Mutating a minibinder against the UPF0146 protein Memar_0830

The binder covered a surface of Memar_0830, from Methanomicrobiales, made of loops, neighbouring strands and a short stretch of helix. This patch offered exposed backbone, nonpolar side chains and scattered charges. All structures and effects on binding described here were computed from predicted interfaces, and none was measured.

Target sequence: MCRYKHIERSIGEYIAARYRRAVEVGVGNNPEAAGLIAAAGALMLCTDIRPGIRHDGLTVVTDDVFEPDLRLYEGADLIYAVRPGVEMVPPLIALADRIDSDLLVYHLGCEIYGDGGEVVDCGPALLHRYRCRRL

Starting binder, 66 residues: NPFARAEREVLKRAKKIGNPEAERLIEKARQKMRAAYKAGPVSDPETRRKLSILIKKMRTVVLDFQ

The predicted pose of the binder on its target:
Amino acid sequence: MCRYKHIERSIGEYIAARYRRAVEVGVGNNPEAAGLIAAAGALMLCTDIRPGIRHDGLTVVTDDVFEPDLRLYEGADLIYAVRPGVEMVPPLIALADRIDSDLLVYHLGCEIYGDGGEVVDCGPALLHRYRCRRL
Amino acid sequence: NPFARAEREVLKRAKKIGNPEAERLIEKARQKMRAAYKAGPVSDPETRRKLSILIKKMRTVVLDFQ
């Protein structure tokens, strides 16, 4: 099956292999990575600020990462975002810090936040780890 | 200069695609590369790290718009 979704596949495969309770922030209209992670049993839920985002087989909750409902994220070992606006990175870091999770970001285009954190090479995709959870 | 060679290769691939958004994103990355060159010499490890990241990101933009 030939599709041009290998970026999302690389992201989903990386996360599904290493995390057990991941949350995608800003899922929007692109559930491909979340779908792979959910199929592996490793996706907790997705969020988006926009009401009415729905994807079959996924739990999608409306939430604003700038004023998050922290109870949605309790127990997550990963927060991740796929092509977020660069302005979302500081609140994503704050969220991950408050719940003590990892944070992984696949940036839109060639964006880099700060020094880029730890760069994770997932084949065609570069992920930026901006936070590591404590044990 | 291996970074200049890689930049030329990506620009050629982006031009073949012909997508204005891909070309815009790559031009923004090229501006960041010029800023990295101004911040330090290519012999500096941090300059090389920044350039390497930018090159890989430009390659990923090509994949995204193919």

The binder's third helix ran across the patch, from R49 beside target D115 to D64, which formed a salt bridge with target R83. Its second helix set L25 and A29 against target loop residues G109 and C110. Each candidate was made from the current lead and compared with it, beginning with this design.

After K57->Y, the binder showed about the same predicted affinity as the current lead. The tyrosine kept the lysine's hydrogen bond to target H128 and its contact with C110, but traded I112 and the E111 backbone for G109 and L126. Binder R24 and K28 gained salt bridges to target E111, perhaps offsetting the losses. The mutation was not kept.

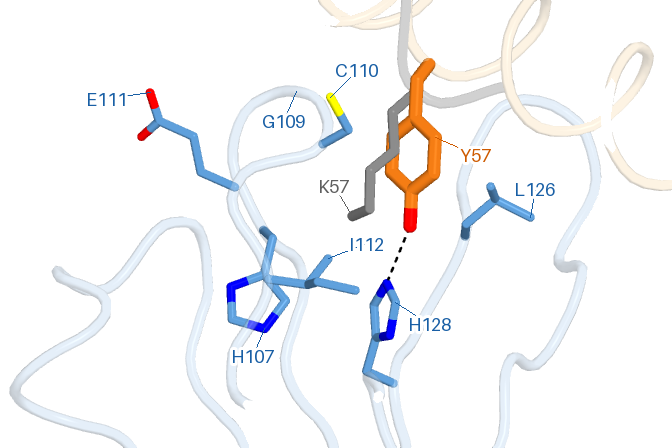
K57->Y near target C110, E111 and H128, with the old side chain gray, the new one orange and target residues blue. These views use one predicted model apiece and draw its polar contacts as dashes; the discussion ignores those that don't recur across predictions.

For the K56->Y/T60->L/D64->I candidate, the computed strength of binding shrank. It could not be placed reliably, leaving only the old contacts to reason from. Binder K56 and D64 had paired with target D121 and R83, and uncharged replacements could not supply those salt bridges, a plausible cost.

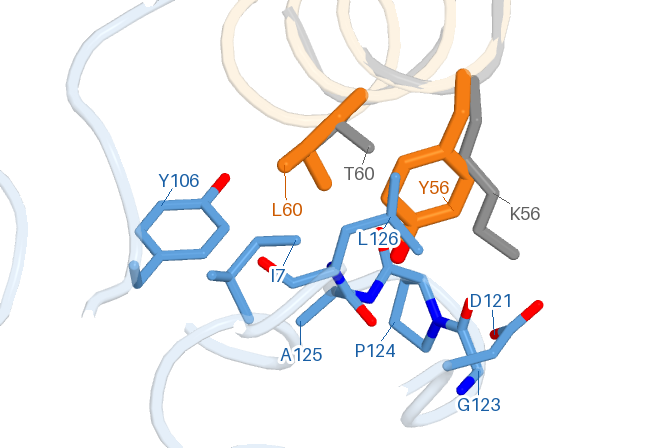
K56->Y/T60->L laid onto the current lead's pose, near target Y106, D121 and P124.

Against the target, R49->P/I53->E/V61->A made for a worse predicted binder, with an uncertain position. Binder R49 had hydrogen bonded to the backbone of target D115 and G117, while I53 and V61 had rested on target V119 and G109. Proline might have strained the helix, and the other mutations might have weakened nonpolar packing.

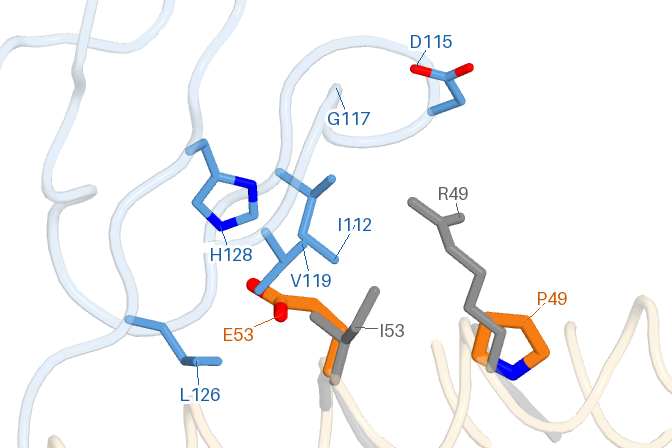
R49->P/I53->E laid onto the current lead's pose, near target D115, G117 and V119.

Modelling A29->R/K57->Q/D64->G suggested poorer binding and gave no dependable arrangement. Arginine might have crowded target C110, glutamine might have missed the lysine's hydrogen bonds, and glycine could not pair with target R83. Their separate effects remained unknown.

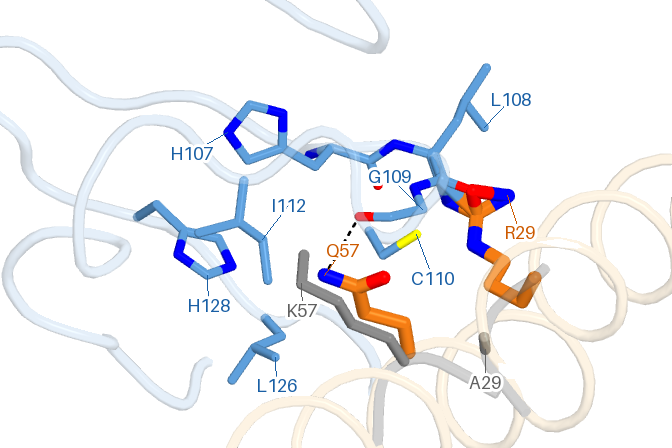
A29->R/K57->Q near target C110, I112 and H128.

Within the binder, A29->G/K57->R/L63->G left predicted affinity roughly unaltered, and the current lead stayed. Arginine hydrogen bonded to the backbone of target H107, G109 and L126. Position 63 exchanged packing on target P124 for a backbone hydrogen bond to R3, while binder K32 and M58 met target C110 as position 29 drew back. These exchanges appeared to balance.

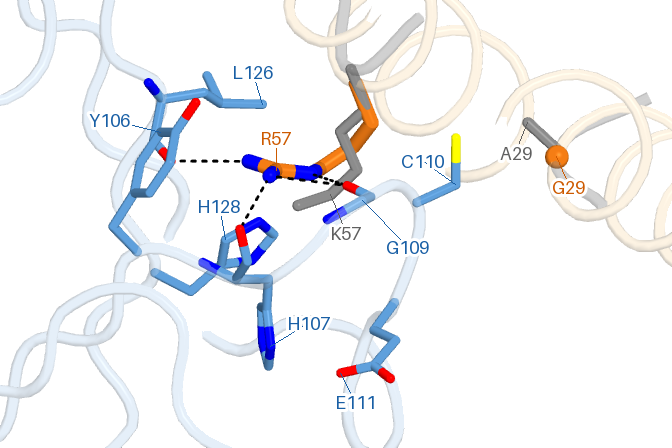
A29->G/K57->R near target H107, G109, C110 and L126.

After T60->Q, the binder's expected affinity was on a par with the current lead's, and the mutation was set aside. Threonine had touched target I7 and Y106 and hydrogen bonded to the P124 backbone. Glutamine lay against Y106, A125 and L126 and bonded to the L126 backbone, apparently an even trade.

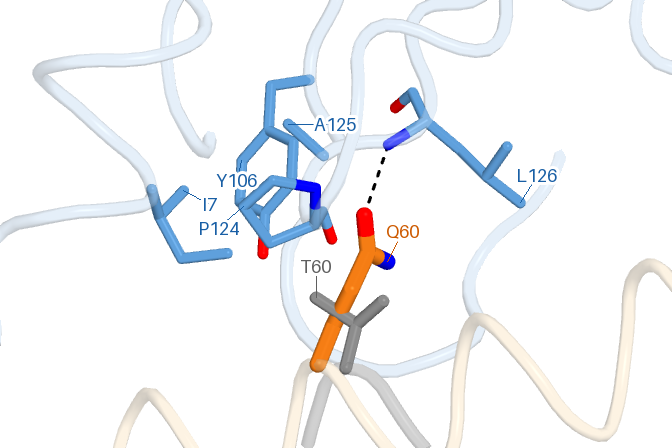
T60->Q near target Y106, P124 and L126.

For the K32->E/R49->K/L63->E candidate, predicted binding weakened, and the new contacts were unresolved. Binder K32 had grazed target C110 and E111, so glutamate there might have repelled E111. Position 63 also acquired a charge where leucine had covered the nonpolar ring of target P124.

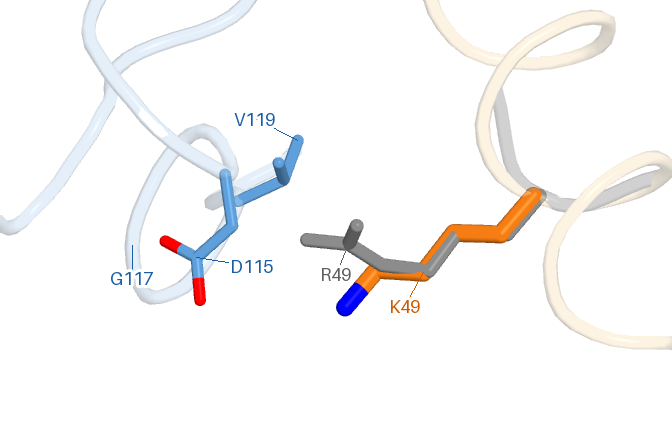
R49->K laid onto the current lead's pose, near target D115, G117 and V119.

Against the target, R49->K/I53->M/K56->G made for a poorer binder in the prediction, with no trustworthy placement. Besides pairing with target D121, binder K56 had bonded to the G123 backbone and leaned on L126. Glycine had no side chain for these jobs, although the accompanying mutations could also have contributed.

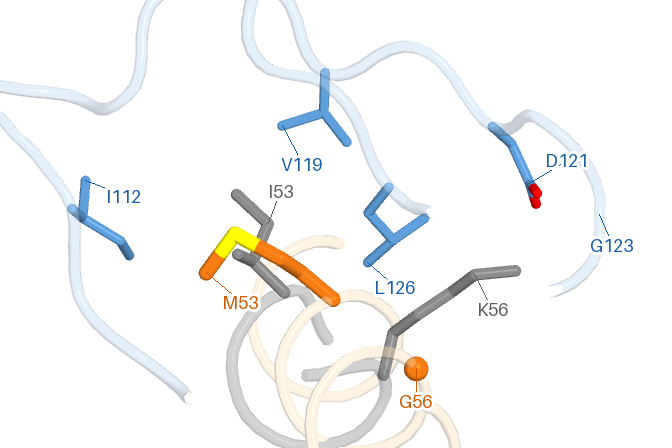
I53->M/K56->G near target V119, D121 and L126.

Evaluating K57->E/T60->S/V62->L suggested weaker predicted binding and left the geometry in doubt. Binder V62 had made no lasting contact, but K57 had donated a hydrogen bond to the backbone of target E111. Glutamate could not do that, and serine lacked the threonine methyl group that probably helped packing near target I7 and Y106.

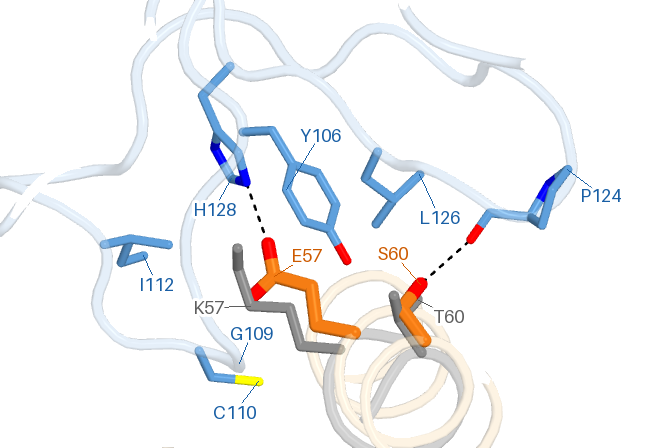
K57->E/T60->S near target Y106, C110 and H128.

Within the binder, K56->L/T60->I/L63->S decreased computed affinity. No reliable complex emerged, but leucine could not have kept the salt bridge to target D121, and serine offered little to lay against target P124. Either loss could have mattered, as could the bulkier residue at binder position 60.

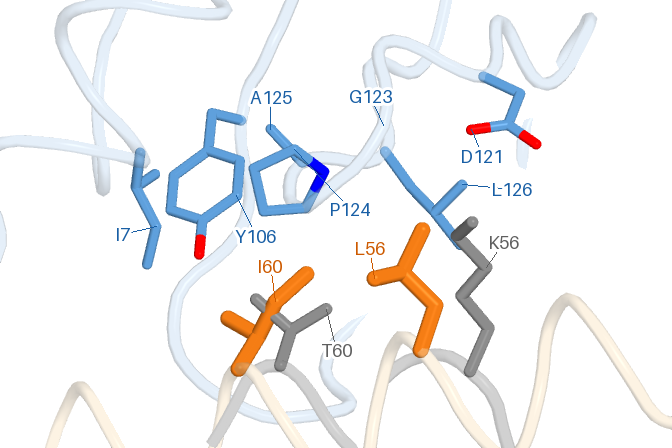
K56->L/T60->I near target Y106, D121 and P124.

After T60->A, the binder showed a predicted gain in affinity and became the current lead. Alanine only brushed target I7, Y106 and P124, giving up the threonine's hydrogen bond. Elsewhere, binder L25 gained contact with target L108, and binder K32 with target C110, although binder K57 left target I112 and binder D64 approached the like-charged target E8. The smaller side chain perhaps let the helices settle more favorably, so a hydrogen bond was not automatically worth keeping.

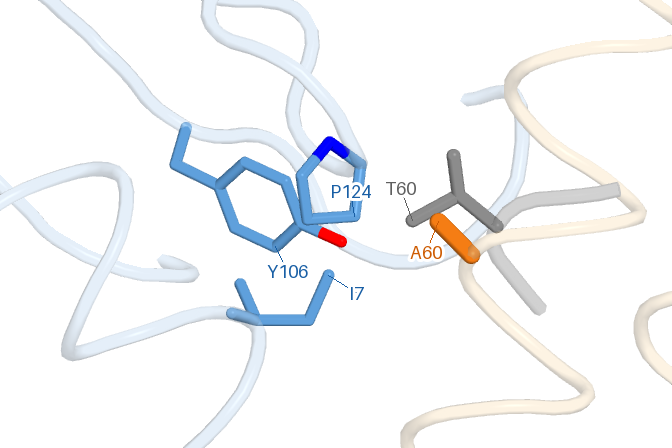
T60->A near target I7, Y106 and P124.

For the K28->E/S52->A/V62->L candidate, the modelled strength of binding fell. None of the original residues had touched the target consistently, and the candidate's placement was uncertain, so the contacts did not explain the result.

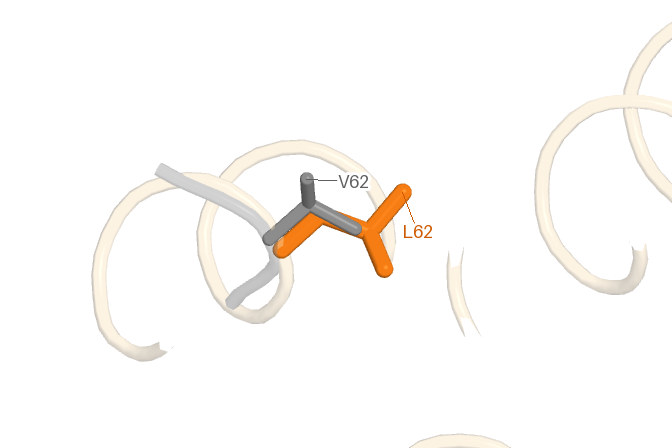
V62->L, with no target residue close enough to be drawn.

Against the target, L63->Q made for a worse predicted binder. In the current lead, leucine had rested on target I7, whereas the glutamine could not be located with confidence. A long polar side chain probably suited this nonpolar spot poorly. Glycine had been tolerated earlier, but alongside other mutations and with a new backbone hydrogen bond.

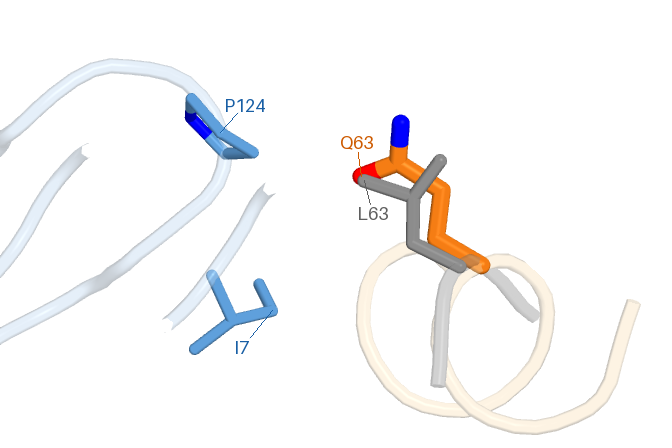
L63->Q near target I7 and P124.

Modelling A29->I suggested essentially unchanged binding, and alanine was retained. Isoleucine reached target G109 as well as C110, but binder K57 lost its own contact with C110. The extra bulk seemed merely to redistribute the packing on this loop.

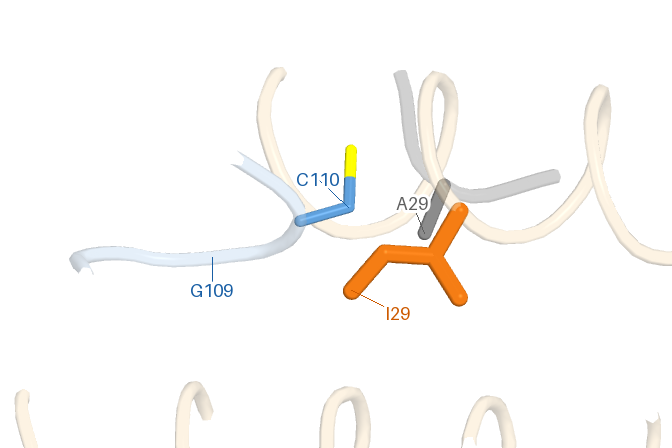
A29->I near target G109 and C110.

Within the binder, L54->Y/K56->Q/K57->Y sharply decreased predicted affinity, leaving no well-defined complex. Binder L54 and K57 had both touched target C110, so a pair of tyrosines might have crowded it, while glutamine forfeited the salt bridge to target D121. K57->Y alone had been neutral in the starting design, which pointed toward the other mutations or their combination.

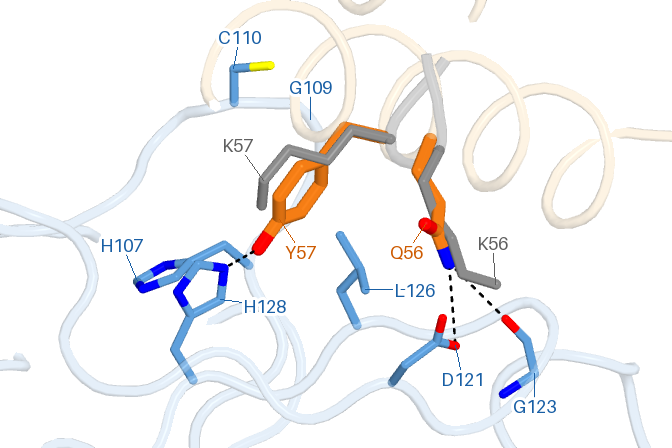
K56->Q/K57->Y near target C110, D121 and H128.

After P2->E/E21->R/A29->G, the binder showed a large gain in predicted affinity and became the current lead. Positions 2 and 21, in the first and second helices, made no lasting target contact before or after, and glycine only skimmed target C110, where alanine had packed. Binder K57 regained its hydrogen bond to the target E111 backbone, and binder V61 its contact with target G109. Glycine might have eased the fit against this loop, but it had also appeared in a neutral candidate, and no mutation could be credited alone.

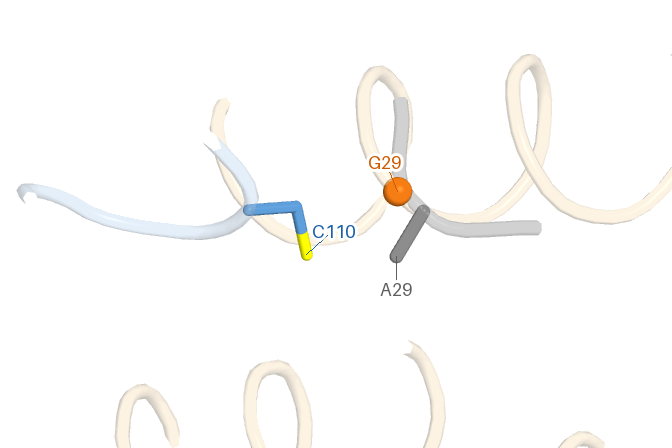
A29->G beside target C110.

For the G29->I/V61->H/L63->N candidate, the computed strength of binding dropped steeply, and the binder's position became unclear. Binder L63 had nestled against target H6, I7 and P124, and making it asparagine echoed the earlier glutamine. Histidine might also have been too bulky for the valine's place on target G109. Isoleucine at binder position 29 had been tolerated alone, though in an earlier lead.

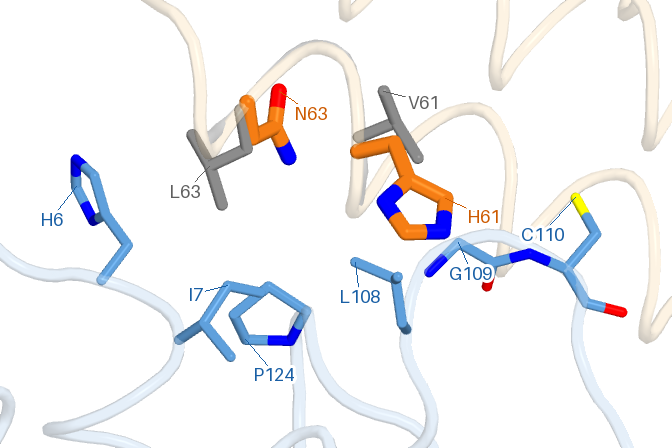
V61->H/L63->N laid onto the current lead's pose, near target H6, I7, G109 and P124.

The best design overall carried P2->E/E21->R/A29->G/T60->A. It was predicted to bind far better than the starting design, through a confidently modelled interface.

Final binder: NEFARAEREVLKRAKKIGNPRAERLIEKGRQKMRAAYKAGPVSDPETRRKLSILIKKMRAVVLDFQ

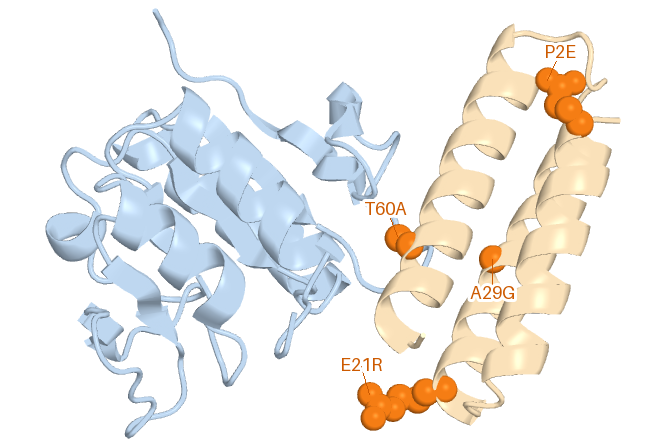
The final complex, with the target pale blue, the binder pale orange and the side chains that differ from the start as orange spheres.

The predictions favored an interface carried by the binder's third helix. Lysine at 56 suited target D121 and the G123 backbone, its long stem lying on P124 and L126. Position 57 appeared to need a long hydrogen bond donor: lysine reached target H128 and the E111 backbone, and tyrosine or, in combination, arginine was tolerated. Binder D64 supplied an acid for target R83. Nonpolar binder residues completed the fit, with L63 on target H6, I7 and P124, and L25, I53, L54 and V61 on target L108, L126, C110 and G109, respectively.

The predictions also favored a small alanine at binder position 60, and G29 together with E2 and R21. They argued most directly against glutamine in place of L63. Less directly, because the mutations came in groups, they argued against other polar side chains there, against removing the charge of K56 or D64, and against an acid at 57.